Biochemist: Which surface does this minibinder cover on its target, a PadR family transcriptional regulator from Phenylobacterium sp.?

The target: MPEAVQVQLKRGVLELCVLALLSRADAYAYDIAARLAVAIDMGEGTIYPLMRRMQSDGLVDTYLVESSSGPPRKYYRLTPAGRTSLAAQKAEWLSFSASVGEILGDDQ

The 70-residue starting binder: MPSKEDIEKFKKTANKSLRKAKRKLRRAEEEGDEAGVRKYRAIAAEIRKIAADYYREYGLDEELKEFLAQ

Structure prediction before any mutation:
Amino acid sequence: MPEAVQVQLKRGVLELCVLALLSRADAYAYDIAARLAVAIDMGEGTIYPLMRRMQSDGLVDTYLVESSSGPPRKYYRLTPAGRTSLAAQKAEWLSFSASVGEILGDDQ
Amino acid sequence: MPSKEDIEKFKKTANKSLRKAKRKLRRAEEEGDEAGVRKYRAIAAEIRKIAADYYREYGLDEELKEFLAQ
């Protein structure tokens, strides 16, 4: 139960983080998961369902990159809709983090 | 070239994103949060630029006009 609550709490920012990473460069899903594991200690197993939902919502799309040593890799790319969502979610995060900081008494 | 479905998804997302940013801007103005005003104004401008570039690229003049009227 506590671990499920942790996942739900972190899920609120995972989409923002994926959008931000993809705004800098297209990426293979494993690389996204590895980056998020380091940055916010998020399990790799949560990324594929998130990416599928983001694709269904039109925030990302995919393309295949041929590989000489195995099957093609599926890369994720930010769409124009994803870029507008990133901007809006950044605004939400800035507002939320400022409010939390005020409540905690952090005025830096 | 985006499909009609892709265009509709973009319109829905861009409109929603702009409304959210404008709400944050309005709140920052009401609270006298000058740093917030600068940030949210820049974010709203970024969303407008993204949407305008999209509509212009694909010749969606009516959608562009409607969006910029917001």
């Amino acid at each position: 139960m506590p671990e499920a609550v942790q996942v739900q709490l972190k899920r609120g920012v995972l989409e923002l983080c994926v959008l931000a990473l993809l705004s800098r460069a297209d990426a293979y899903a494993y690389d996204i998961a590895a980056r998020l594991a380091v940055a916010i200690d998020m399990g790799e197993g949560t990324i594929y369902p998130l990416m599928r939902r983001m694709q269904s919502d039109g925030l990302v799309d995919t393309y295949l990159v041929e590989s000489s040593s195995g099957p093609p890799r599926k890369y994720y790319r930010l769409t124009p809709a994803g870029r507008t969502s990133l901007a809006a979610q950044k605004a939400e995060w800035l507002s939320f983090s400022a409010s939390v900081g005020e409540i905690l008494g952090d005025d830096q | 070239m985006p499909s009609k479905e892709d265009i509709e998804k973009f319109k829905k997302t861009a409109n929603k994103s702009l409304r959210k940013a404008k709400r944050k801007l309005r709140r920052a103005e009401e609270e006298g949060d000058e740093a917030g005003v600068r940030k949210y104004r820049a974010i709203a401008a970024e969303i407008r630029k993204i949407a305008a570039d999209y509509y212009r690229e694909y010749g969606l003049d009516e959608e562009l006009k409607e969006f910029l009227a917001q």

Structural biologist: Two binder helices lie mainly against the target helix running through P80, T84, A87, A91 and S95, with a further contact at target S56. Every structure and outcome here is computed rather than measured.

Biochemist: How would the binder edit K9S change engagement with the target?

Structural biologist: It is predicted to weaken engagement. K9, on the binder's first helix, hydrogen bonds to the backbone of target S56. Serine is probably too short to reach, though the variant cannot be placed reliably. The start remains the current lead.

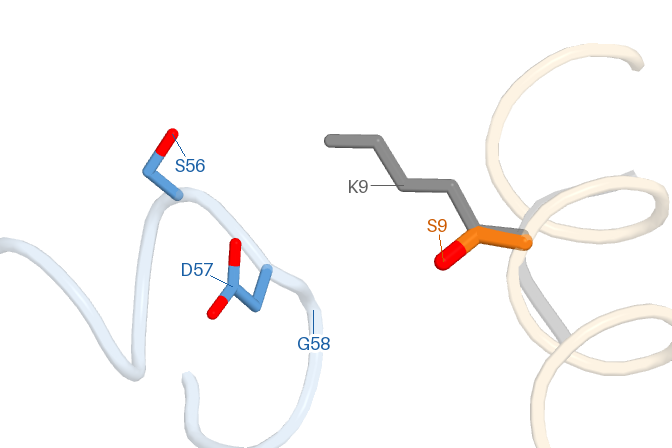
K9S overlaid on the earlier pose near target S56, D57 and G58, with the old side chain gray, the new one orange and target residues blue. Throughout, dashed lines are the polar contacts of just the one model drawn; a bond that most other predictions lack is treated as absent in the text.

Biochemist: Does I43T tend to improve or spoil binding?

Structural biologist: It greatly improves predicted binding and gives us a new current lead. Both side chains sit on the second helix against target A87 and A91, and binder K24 even loses its hydrogen bond to target S95, so the contacts don't explain the gain. Perhaps the smaller threonine fits better against those alanines.

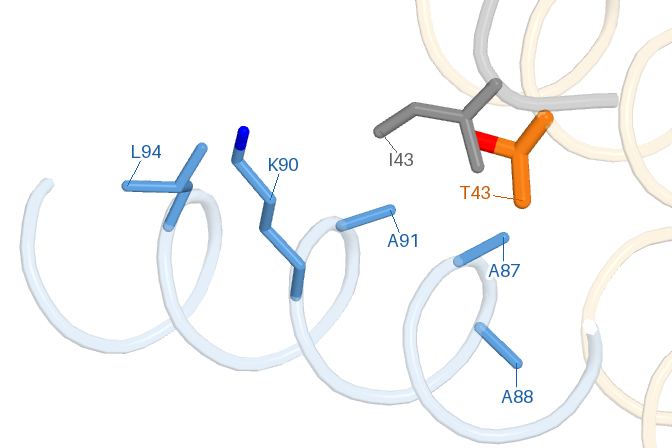
I43T beside target A87, A88 and A91.

Biochemist: Is complex formation favoured or disfavoured by K39L?

Structural biologist: Favoured, in the prediction, so the edit is kept. On the second helix, lysine meets target A91, while leucine reaches L94 too, and binder Y40 gains contact with target S95. A nonpolar side chain plausibly suits that alanine and leucine better than a charged one.

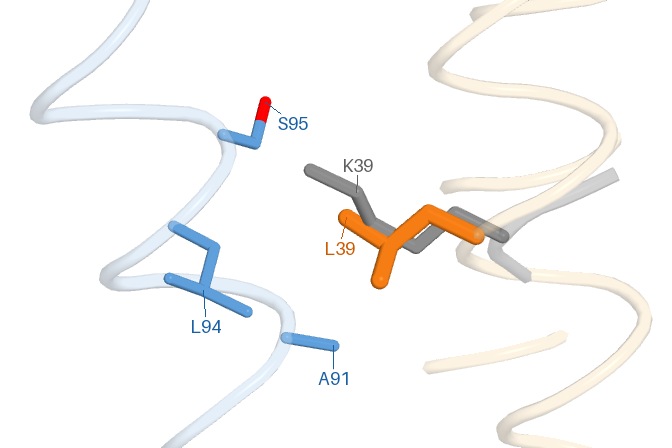
K39L beside target A91, L94 and S95.

Biochemist: Is the effect of T43I on affinity positive, negative or null?

Structural biologist: Strongly negative, as modelled, so T43 stays. Isoleucine still meets target A87 and A91, and binder K24 regains target S95, but binder L39, Y40 and E46 lose target A91, S95 and A87 respectively. The extra bulk may hold the second helix away.

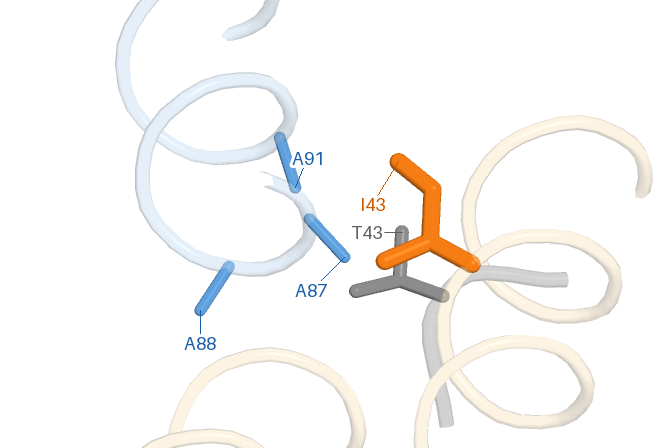
T43I beside target A87, A88 and A91.

Biochemist: What does F10Y do to engagement?

Structural biologist: It weakens computed engagement and is dropped. F10, on the first helix, lies across target P80, A81 and T84. Tyrosine hydrogen bonds to T84 instead of resting against it, while binder S17 loses its hold on that residue and binder T13 leaves target A81. The new bond apparently fails to repay those losses.

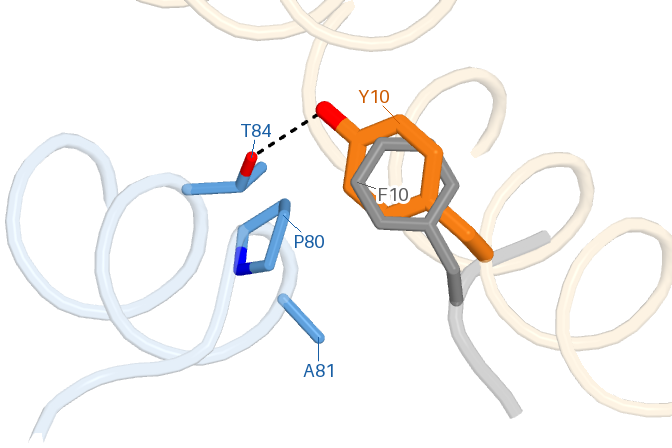
F10Y beside target P80, A81 and T84.

Biochemist: Would E46W improve binding or spoil it?

Structural biologist: It is expected to spoil it badly, so E46 stays. This second-helix glutamate rests against target A87. Tryptophan may be too bulky there, but the variant has no dependable placement from which to judge.

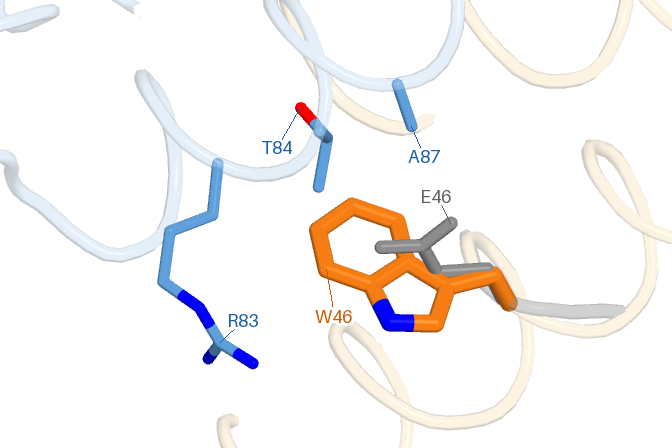
E46W overlaid on the earlier pose near target R83, T84 and A87.

Biochemist: Does F10Q favour or disfavour the complex?

Structural biologist: The complex is predicted to be disfavoured, and F10 stays. Glutamine touches target P80 and hydrogen bonds to the A81 backbone, but leaves T84. Binder T13 picks up target T84 as binder S17 loses it, and binder K24 parts from target E92. Both more polar replacements disturb S17, suggesting that a plain aromatic ring seats this helix better.

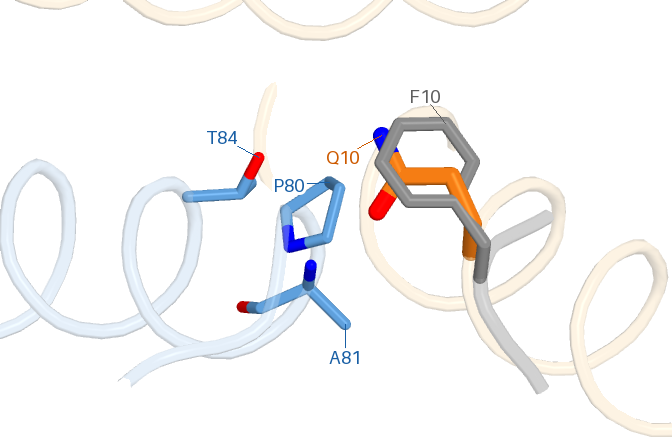
F10Q beside target P80, A81 and T84.

Biochemist: Is Y54R positive, negative or null for affinity?

Structural biologist: Sharply negative for predicted affinity, so it is set aside. Either second-helix residue touches target P80, but with arginine, binder F10 loses target T84. Aromatic rings stack well on proline, and a flexible, charged chain may be a poor substitute.

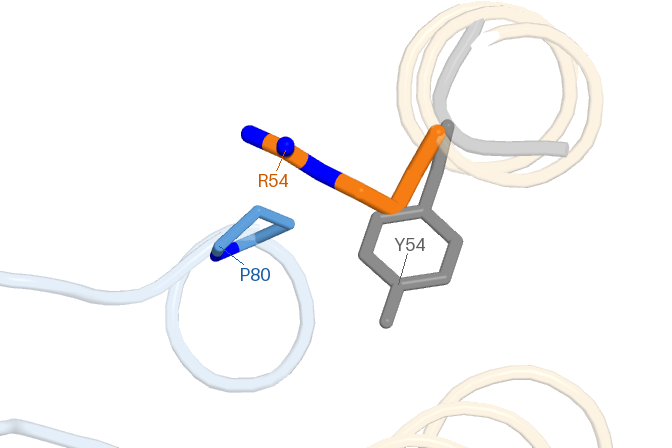
Y54R beside target P80.

Biochemist: How does engagement respond to D6E?

Structural biologist: Modelled engagement is about unchanged, and the current lead keeps D6. Neither acidic side chain makes lasting contact with the target from this first-helix position, which fits the lack of effect.

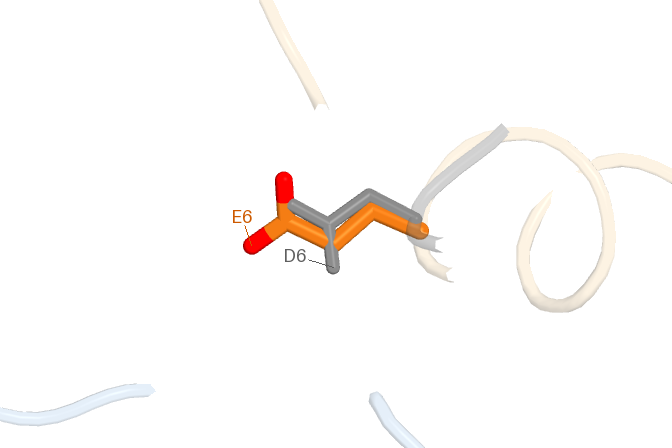
D6E, with no target residue close enough to draw.

Biochemist: The next step is I47L. Does it help or harm binding?

Structural biologist: It greatly harms predicted binding, so I47 stays. Both isomers contact target T84 and A87 from the second helix. With leucine, though, binder K9 and S17 lose their hydrogen bonds to the target backbone at S56 and T84. I infer that moving the side chain's branch point alters how the first helix sits.

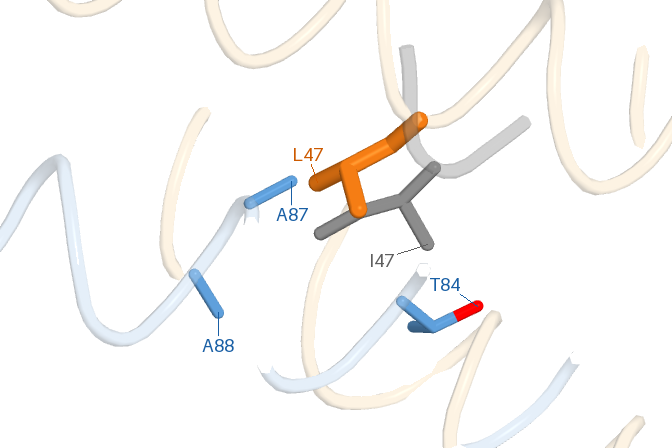
I47L beside target T84, A87 and A88.

Biochemist: Is complex formation more or less favoured with T13Y?

Structural biologist: Less favoured, by prediction, and the edit is dropped. On the first helix, threonine touches target A81, while tyrosine also reaches D57 and L59. Meanwhile binder I47 loses target A87, so the ring may gain its peripheral contacts at the centre's expense.

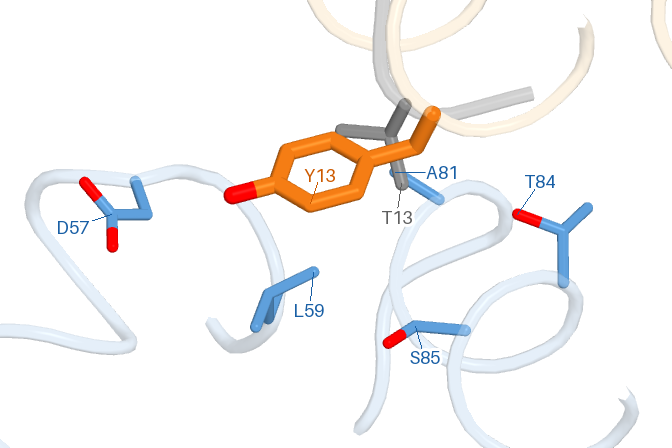
T13Y beside target D57, L59 and A81.

Biochemist: Which way, if any, does K24L move affinity?

Structural biologist: The computed effect is positive, and this variant becomes the current lead. Lysine meets target E92 from the first helix; leucine keeps that contact and adds A91, while binder K20 settles against target A88. Binder L39, Y40 and E46 lose target A91, S95 and A87 respectively, but nonpolar cover from the first helix seems to outweigh that.

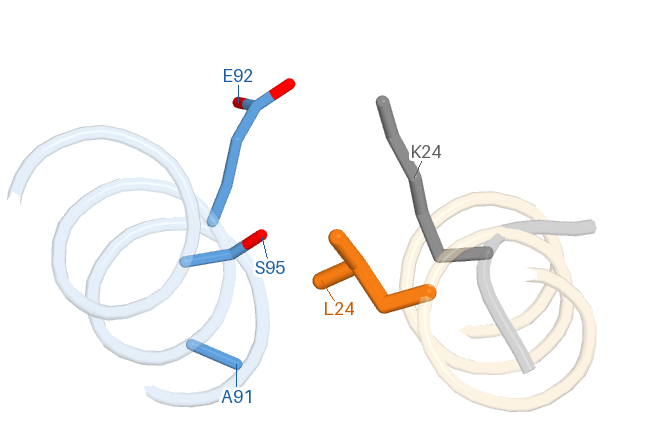
K24L beside target A91, E92 and S95.

Biochemist: How would L39F alter engagement?

Structural biologist: It leaves predicted engagement much the same, so L39 stays. Leucine now only grazes target L94, whereas phenylalanine lies against both A91 and L94. The added contact brings no clear benefit, perhaps because other binder residues already cover A91.

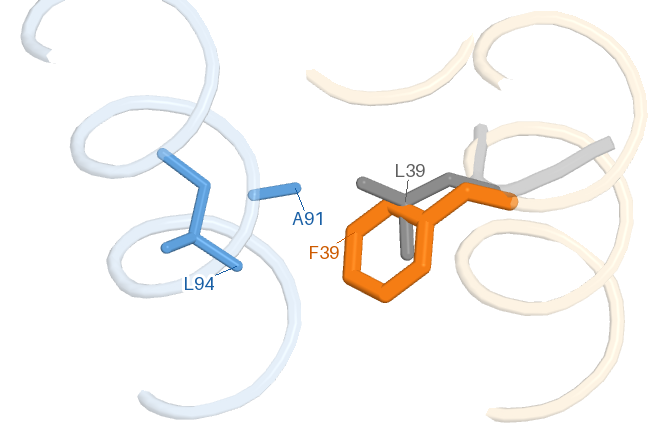
L39F beside target A91 and L94.

Biochemist: Does T13N tend to improve or spoil binding?

Structural biologist: It seems to do neither in the prediction, and T13 is retained. Asparagine keeps target A81, touches L59 and hydrogen bonds to the D57 backbone, while binder S17 gains a bond to the backbone of target S85. These bonds may merely replace ones made with water.

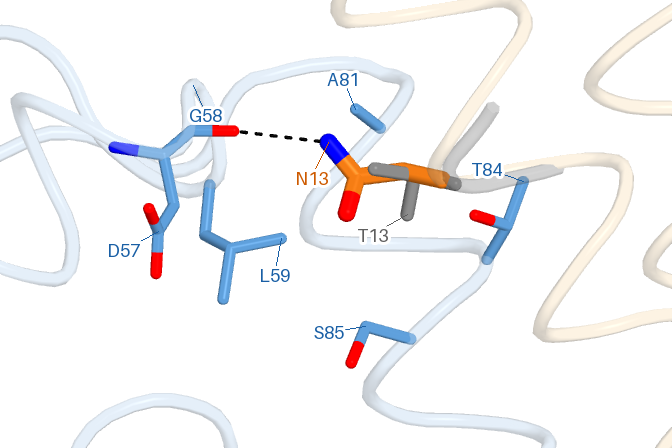
T13N beside target D57, L59, A81 and S85.

Biochemist: Is the complex favoured or disfavoured by T43L?

Structural biologist: Heavily disfavoured, as modelled, so threonine stays. Leucine meets the same target residues, A87 and A91, and the contacts offer no explanation. Together with isoleucine, it suggests that a larger, purely nonpolar side chain is unsuitable here, though size and polarity cannot be separated.

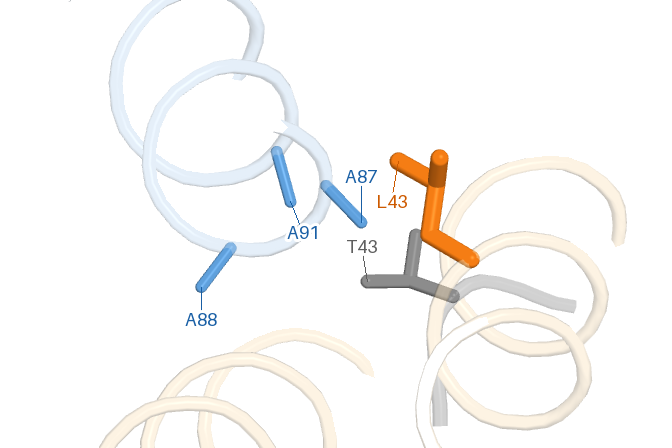
T43L beside target A87, A88 and A91.

Biochemist: Is the effect of I50Y on affinity positive, negative or null?

Structural biologist: Negative, as computed, and I50 is kept. From the second helix, isoleucine spans target P80, R83 and T84. Tyrosine retains R83 and T84 but loses P80, so a long, flat ring may match this spot less well than a compact branched chain.

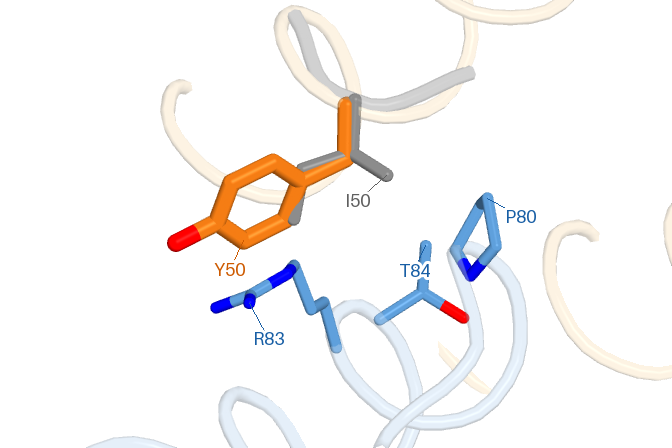
I50Y beside target P80, R83 and T84.

Biochemist: What would Y54V do to engagement?

Structural biologist: It is predicted to weaken engagement severely, so Y54 stays. The binder adopts a different pose, in which valine leaves target P80 and only brushes A87. As with arginine, removing the ring seems to cost the binder a well-shaped partner for the proline.

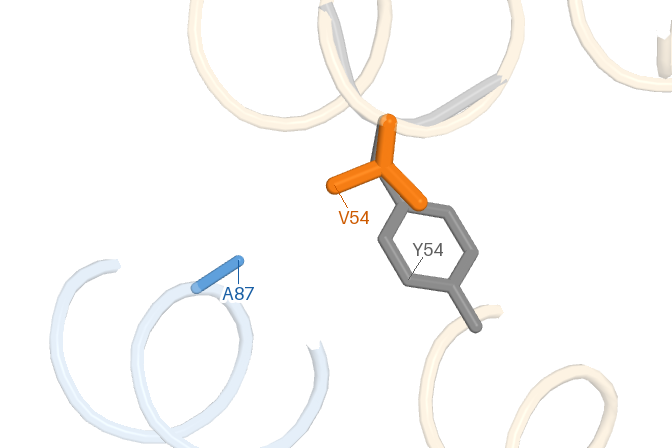
Y54V near target A87, with the old binder overlaid on the new pose.

Biochemist: Which design is best overall?

Structural biologist: The one carrying K24L+K39L+I43T. It ranks far above the start, and its interface is predicted with confidence.

Its sequence: MPSKEDIEKFKKTANKSLRKAKRLLRRAEEEGDEAGVRLYRATAAEIRKIAADYYREYGLDEELKEFLAQ

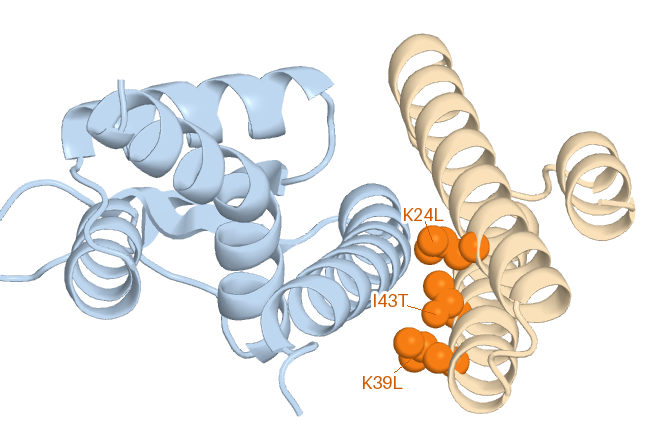
The whole final complex, with the target pale blue, the binder pale orange and the side chains changed by K24L+K39L+I43T as orange spheres.

Biochemist: So what does this target want from a binder?

Structural biologist: The predictions favour a close, largely nonpolar fit along its alanine-rich helix. Around target P80 and T84, that means binder F10, an aromatic Y54, and isoleucines at 47 and 50. Opposite target A87 and A91, they favour a small threonine at binder position 43, with leucine at 24 and leucine or phenylalanine at 39. Binder K9 and S17 supply hydrogen bonds to the target backbone, and binder K20 forms a salt bridge with target E92.

On the binder, the predictions argue against larger aliphatic residues at 43, big rings at 13, 46 or 50, and polar groups at 10. They also discourage shortening K9, removing the ring at 54, or assuming leucine can stand in for I47. Extra contacts alone do not ensure better predicted binding, especially when they disturb those around target T84 and A87.